# Shaping a minibinder for a Micromonosporaceae carrier domain

The target is a carrier domain-containing protein from Micromonosporaceae.

Target sequence: MNTVDATRANAESSLEQLVREIGRIPATDTTFGPHSELFDSGYIDSLGIVALTTYIEQQFGVAFTEEQLFDPRFVTVAGIAQIVATGAPSGPHRNRRE

Starting binder sequence: SKEEAVKEVEEEAEKIVESLEKGVPEKEVKEELKKLAIRVLKEFEGKSEEEAKRIAKGIENLSPRFSKDIIVALVARSN

Backbone model:
Amino acid sequence: MNTVDATRANAESSLEQLVREIGRIPATDTTFGPHSELFDSGYIDSLGIVALTTYIEQQFGVAFTEEQLFDPRFVTVAGIAQIVATGAPSGPHRNRRE
Amino acid sequence: SKEEAVKEVEEEAEKIVESLEKGVPEKEVKEELKKLAIRVLKEFEGKSEEEAKRIAKGIENLSPRFSKDIIVALVARSN
Repeated sequence: MNTVDATRANAESSLEQLVREIGRIPATDTTFGPHSELFDSGYIDSLGIVALTTYIEQQFGVAFTEEQLFDPRFVTVAGIAQIVATGAPSGPHRNRRE
Repeated sequence: SKEEAVKEVEEEAEKIVESLEKGVPEKEVKEELKKLAIRVLKEFEGKSEEEAKRIAKGIENLSPRFSKDIIVALVARSN
């Protein structure tokens, strides 16, 4: 498992836990998982987006751009974790050549 | 205030989404949401008209409800 896969898996687990808390989804609910749709379902609304992006910035150091919020992947825990893994900065230094 | 702006945008966005139940075609609903998103991106995120249009075009690929929630979140999380 490479570093991006580890970051994605960690983010996915943390985000699922947070989404269950925000959406009041019981731990016993086996129908909810990382590919469950978050918004059309009613689990998450605009306040939930603010909570999610605040958590992500604090825990993973990733600030969401406006374009990332309008990303079709932002509608599932797995999709958000993928965005975090590909956009996660490693603190004050750059990960790509520029 | 920020709280008043959030409520006003939320009410406008919800009205647009609810028009689906009145038979307004989804494509037209998405166009109205794009107009709202452009205004929000310019007013609260400091984007130019062209930049806001580029960003808001993403709504074409999103559900109206998700688009509403994003638009409201943009206002709520702005400085």

All structures and binding effects here are computed predictions rather than laboratory measurements.

## Design 1: I70L and A73Y

Both replacements sit in binder helix 4, where Ile70 touches the target's Ile49, Leu69 and Phe70, and Ala73 its Ser46 and Ile49. The predicted consequence is greatly weakened binding. Both positions lose Ile49, and Tyr73 lies against the target's Thr53 and Leu69. The ring may be too bulky, though either replacement could be responsible.

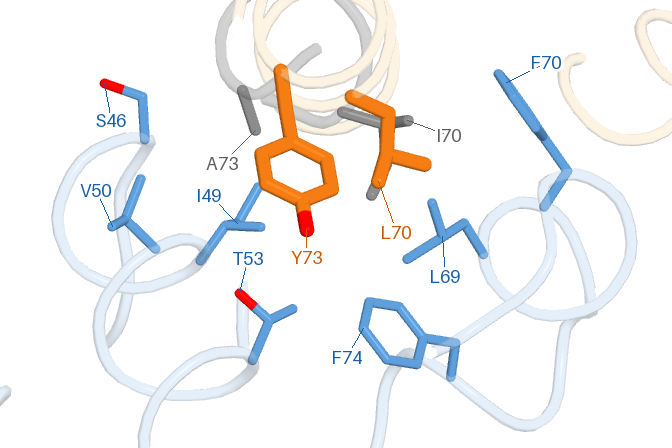
I70L and A73Y near the target's Ile49, Thr53 and Leu69, with old side chains gray, new ones orange and target residues blue. Each close-up shows one of several predicted models, with close polar atoms joined by dashes; a bond that most other predictions lack is treated as absent in the text.

## Design 2: E45K, G58V and S63Y

The binder's Glu45 lies against the target's like-charged Glu66, Gly58 has no stable contact, and Ser63 hydrogen-bonds to the target's Asp40. If these replacements are applied, predicted binding drops sharply. No reliable complex emerges, leaving the cause unclear.

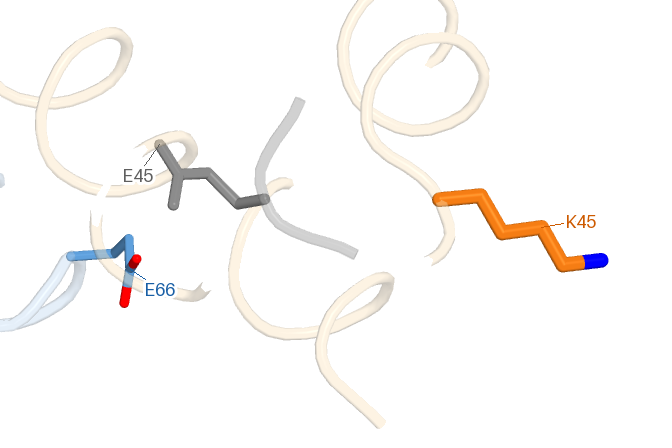
E45K overlaid on the earlier pose, beside the target's Glu66.

## Design 3: L74M

Leu74, in binder helix 4, rests against the target's Glu66 and Phe70. Predicted affinity is compromised. Methionine keeps both partners, but the binder's Lys47 loses its packing with Glu66. A flexible chain may fill this space less snugly than branched leucine.

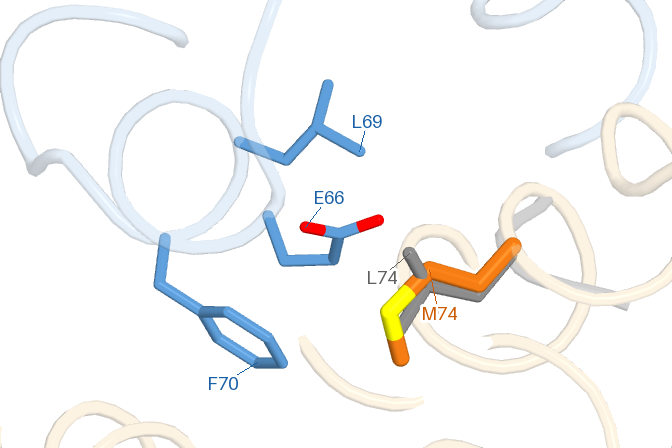
L74M with the target's Glu66, Leu69 and Phe70.

## Design 4: A37L and E45Q

In binder helix 2, Ala37 has no consistent partner and Glu45 adjoins the target's Glu66. The modelled consequence is much weaker binding. Leu37 reaches the target's Phe70 and Gln45 stays on Glu66, but contacts with its Phe39, Ile49 and Pro72 are lost elsewhere. The larger leucine may shift the binder, outweighing any relief from charge repulsion.

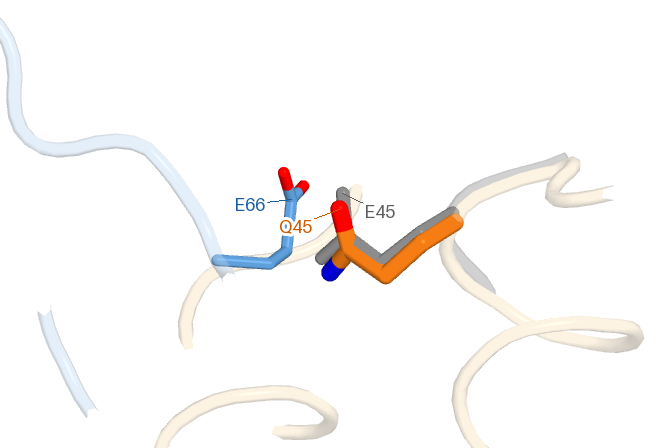
E45Q beside the target's Glu66.

## Design 5: A73H

The binder's Ala73 sits against the target's Ser46 and Ile49. With this replacement alone, binding is predicted to fall steeply. Histidine touches Ile49 and Val50, while the binder's Ile70 loses Ile49 and its Leu74 loses the target's Glu66. The helices probably approach too closely here to admit a ring.

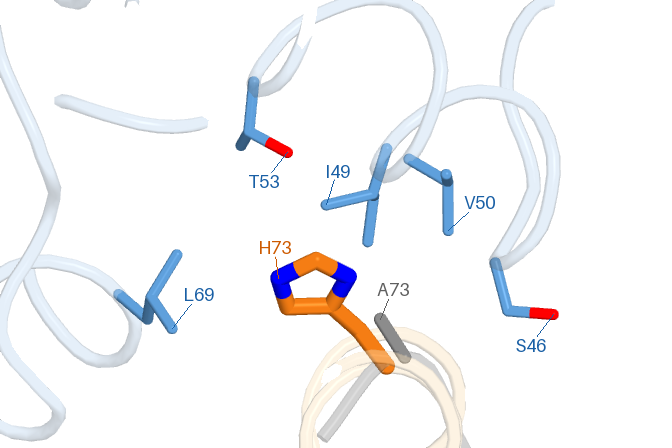
A73H among the target's Ser46, Ile49 and Val50.

## Design 6: R65Y and A73I

In binder helix 4, Arg65 grazes the target's Phe39 and Asp40, and Ala73 meets its Ser46 and Ile49. Computed affinity is severely compromised, and no dependable binding pose appears. Crowding at position 73 would fit, although Tyr65 may contribute.

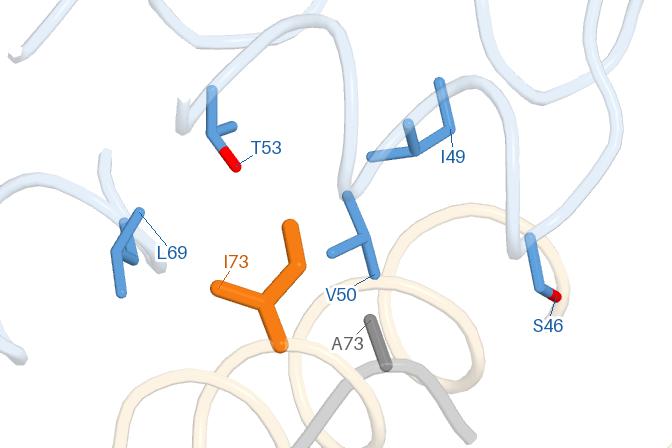
A73I near the target's Ser46, Ile49 and Val50.

## Design 7: R54Y, F66K and V72R

The binder's Arg54 forms a salt bridge with the target's Glu67, Phe66 touches its Phe39, Phe74 and Val75, and Val72 meets its Ser46. The expected consequence is far weaker binding. The placement becomes uncertain. Losing a salt bridge and putting charges at nonpolar positions are both plausible costs.

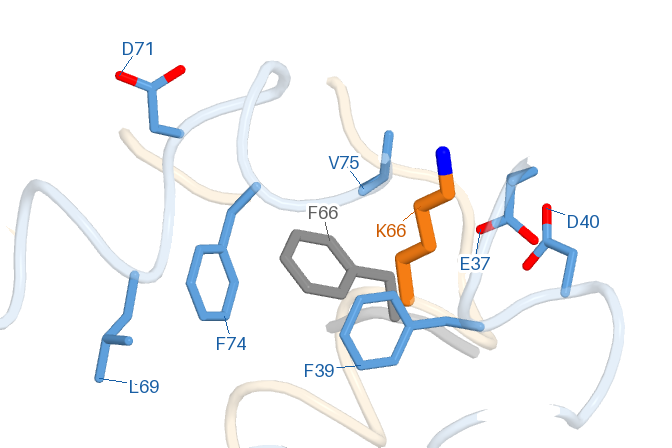
F66K overlaid on the earlier pose, near the target's Phe39, Phe74 and Val75.

## Design 8: D69H and A76L

In binder helix 4, Asp69 touches the target's Phe39, Asp45 and Ser46, while Ala76 only brushes its Val50. If both are replaced, predicted binding goes up, and this becomes the working design. His69 hydrogen-bonds with the backbone and side chain of Ser46 and removes a negative charge beside Asp45. Leu76 covers the target's Ser46, Leu47 and Val50. Either the polar fit or the added hydrophobic burial could explain the gain.

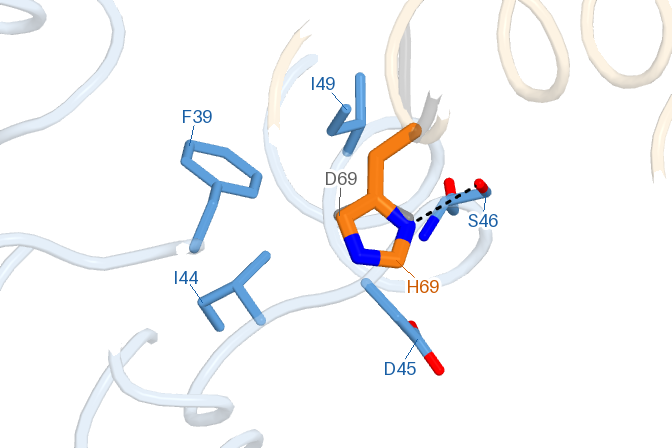
D69H with the target's Phe39, Asp45 and Ser46.

## Design 9: A37H

In the working design, the binder's Ala37 touches the target's Phe70. Predicted affinity is reduced. Histidine also contacts that ring, but the binder's Ile55 and Leu74 lose it, suggesting that the newcomer displaces better packing.

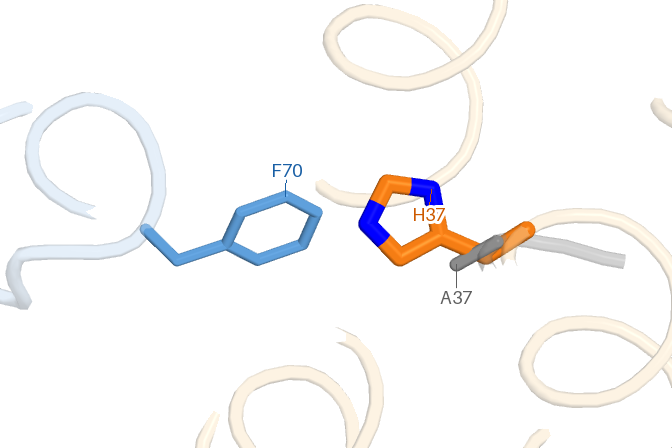
A37H beside the target's Phe70.

## Design 10: L41I and R77H

The binder's Leu41 lies against the target's Glu66. Arg77, late in helix 4, touches the target's Leu69 and hydrogen-bonds to its Thr53 and Phe64 backbone. The computed consequence is weakened binding. His77 keeps the Thr53 bond and meets Val50, but Ile41 leaves Glu66, as does the binder's Lys47. That broken salt bridge may be part of the cost.

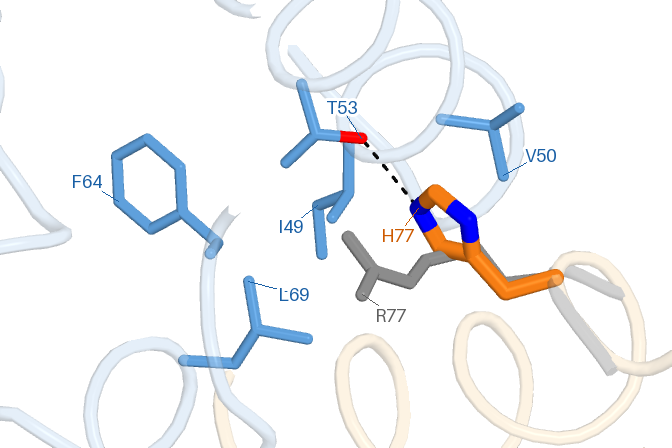
R77H near the target's Val50, Thr53 and Phe64.

## Design 11: I59M and F66Y

Ile59, in binder helix 3, contacts the target's Phe70, and Phe66 sits among its Phe39, Phe74 and Val75. With these replacements, modelled binding goes down. Both keep their partners, and Tyr66 adds hydrogen bonds to the backbone of the target's Leu69 and Phe74. The contacts alone do not explain the decline.

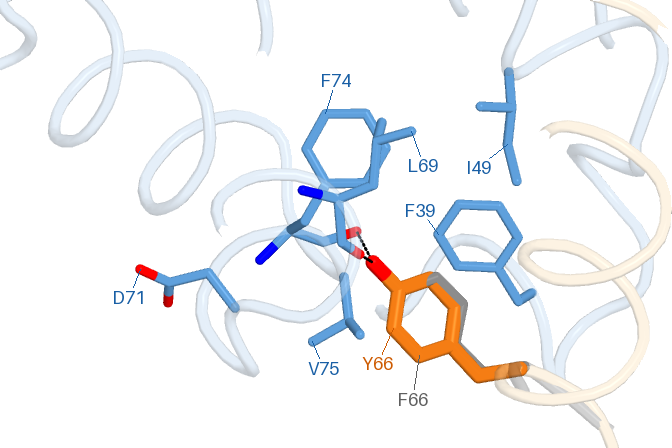
F66Y with the target's Phe39, Leu69, Phe74 and Val75.

## Design 12: I55R and A73F

The binder's Ile55, in helix 3, spans the target's Glu66, Glu67 and Phe70, while Ala73 touches its Ile49. Predicted affinity is badly compromised. Arg55 trades its packing for a salt bridge with Glu66. The new phenylalanine reaches the target's Ile49, Val50 and Leu69, but the binder's Ile70 loses Ile49, again suggesting crowding.

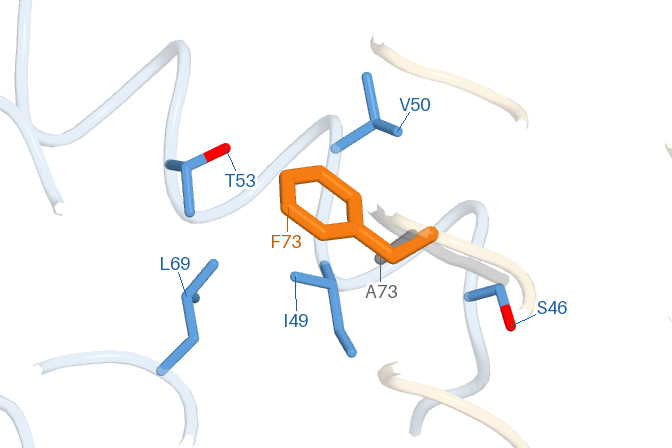
A73F among the target's Ile49, Val50 and Leu69.

## Design 13: E45V, P64L and R77L

The binder's Glu45 still faces the target's Glu66, Pro64 has no lasting contact, and Arg77 engages the target's Thr53, Phe64 and Leu69. The predicted consequence is strengthened binding, so all three replacements enter the working design.

Val45 touches Glu66 without repelling it, Leu77 exchanges hydrogen bonds for nonpolar contact with the target's Val50, and Leu64 stays off the target. Charge relief and hydrophobic packing may both help, but their shares are unknown, and Design 4 also removed that charge yet fared poorly.

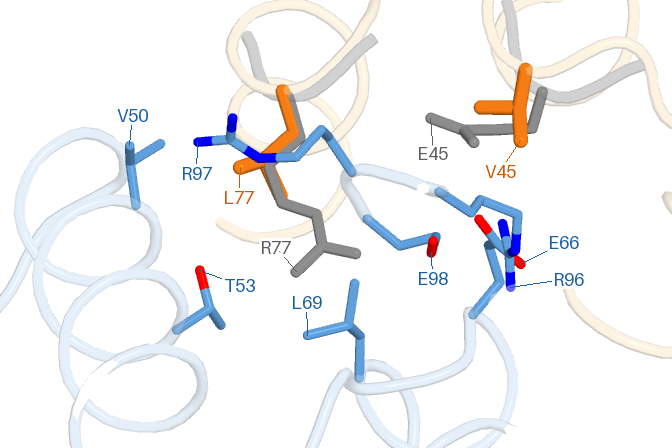
R77L and E45V with the target's Val50, Thr53, Glu66 and Leu69.

## Design 14: I59S, K68M and L74Y

The binder's Ile59 and Leu74 both touch the target's Phe70, and Lys68 skims its Ser46. If these are replaced, binding is expected to decrease. Ser59 and Met68 keep the same neighbors, while Tyr74 adds the target's Leu69 and Glu66, hydrogen-bonding to the latter's backbone. Serine's smaller, polar surface or tyrosine's bulk may spoil the fit around Phe70.

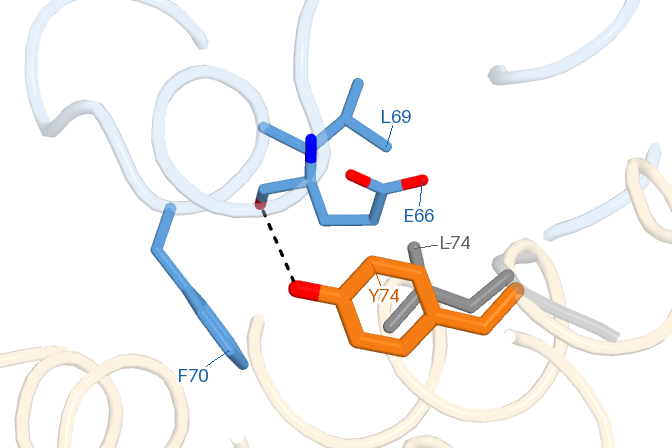
L74Y beside the target's Glu66, Leu69 and Phe70.

## Design 15: H69L and L77W

The binder's His69 hydrogen-bonds to the target's Ser46, and Leu77 rests on its Val50. Modelled affinity is lowered. The new leucine retains only the bond made through its own backbone. Trp77 spreads from the target's Val50 and Thr53 to its Glu66 and Leu69, but the binder's Ile70 loses Ile49. The broader footprint apparently cannot repay these losses.

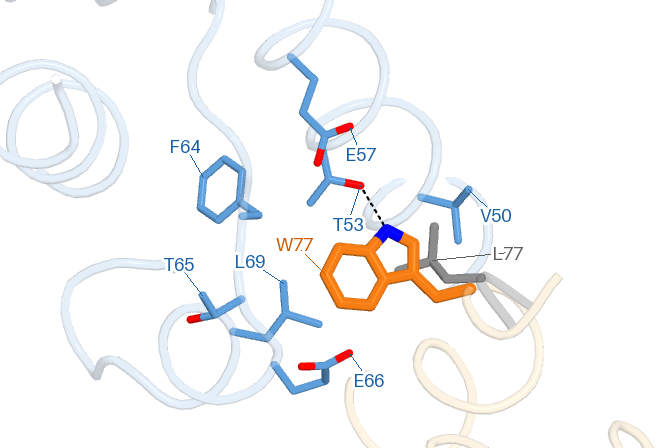
L77W with the target's Val50, Thr53, Phe64, Glu66 and Leu69.

## Design 16: L41F, I55Q and L62F

The binder's Leu41 meets the target's Glu66, Ile55 its Glu66, Glu67 and Phe70, and the loop residue Leu62 its Phe70 and Pro72. The predicted consequence is weaker binding. Both new rings contact Phe70, but Gln55 hardly reaches the target and the binder's Lys47 loses its salt bridge. As with Arg55, a polar side chain may poorly replace isoleucine's packing.

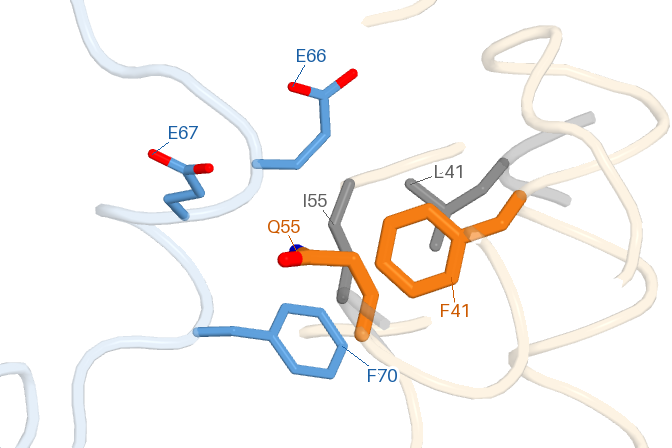
I55Q and L41F near the target's Glu66, Glu67 and Phe70.

## Design 17: I59V

The binder's Ile59 lies against the target's Phe70. If it becomes valine, predicted binding stays about flat, and the working design keeps isoleucine. Valine preserves the contact, so a slightly shorter branched side chain seems sufficient.

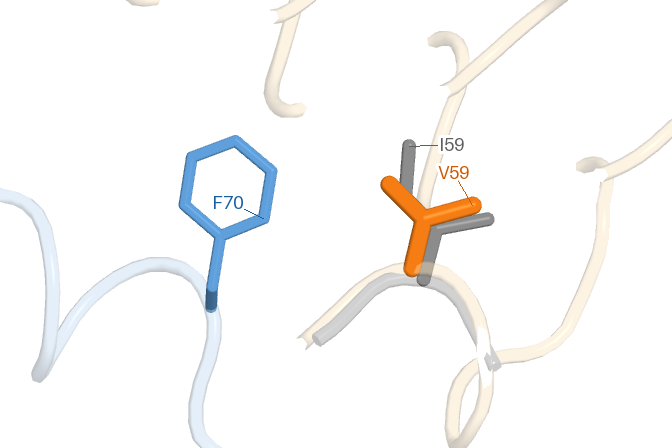
I59V beside the target's Phe70.

## Design 18: F66A

Phe66, in binder helix 4, touches the target's Phe39, Phe74 and Val75. Predicted affinity is improved, and the replacement is kept. Alanine retains only Phe39, while the binder's Ile71 gains the target's Phe70 and its Leu62 loses Pro72. Removing bulk may let the helix settle more comfortably, consistent with the poorer designs containing lysine or tyrosine here.

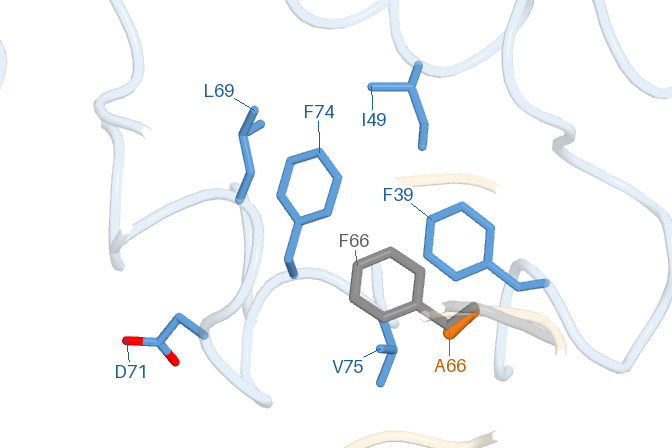
F66A near the target's Phe39, Phe74 and Val75.

## What this target wants from a binder

Design 18 is the best overall, carrying E45V, P64L, F66A, D69H, A76L and R77L. Its interface is confidently modelled, and its predicted binding far exceeds that of the start.

Final binder sequence: SKEEAVKEVEEEAEKIVESLEKGVPEKEVKEELKKLAIRVLKEFVGKSEEEAKRIAKGIENLSLRASKHIIVALVLLSN

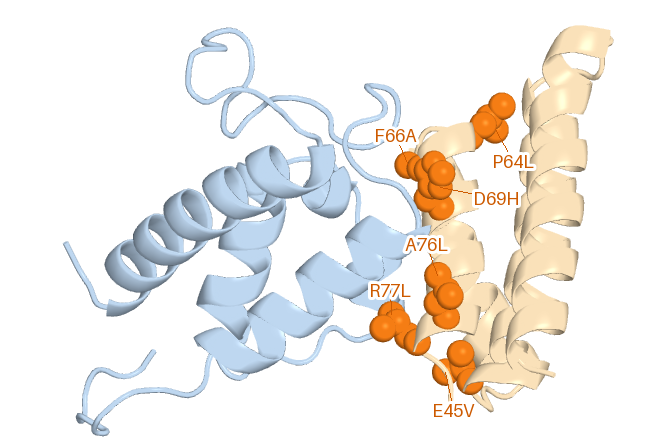
The final complex, with the target pale blue, the binder pale orange and the changed side chains as orange spheres.

The predictions favor a binder whose helix 4 lies close against the target, with alanine at 66 and 73. Branched hydrophobic residues at binder positions 55, 59, 62, 70, 71 and 74 surround the target's Phe70, while leucines at 76 and 77 cover its Val50.

The favored polar contacts run from the binder's His69 to the target's Ser46, Ser63 to Asp40, Lys47 to Glu66 and Arg54 to Glu67, with uncharged Val45 beside Glu66. Most of these preferences come from combined replacements or retained residues, so they are less certain than those for the two alanines.

Above all, the predictions argue against bulk at binder position 73. They also disfavor larger residues at 37, methionine at 74 and, more tentatively, polar residues at 55. Extra contacts tend not to pay when they disturb the packing already in place.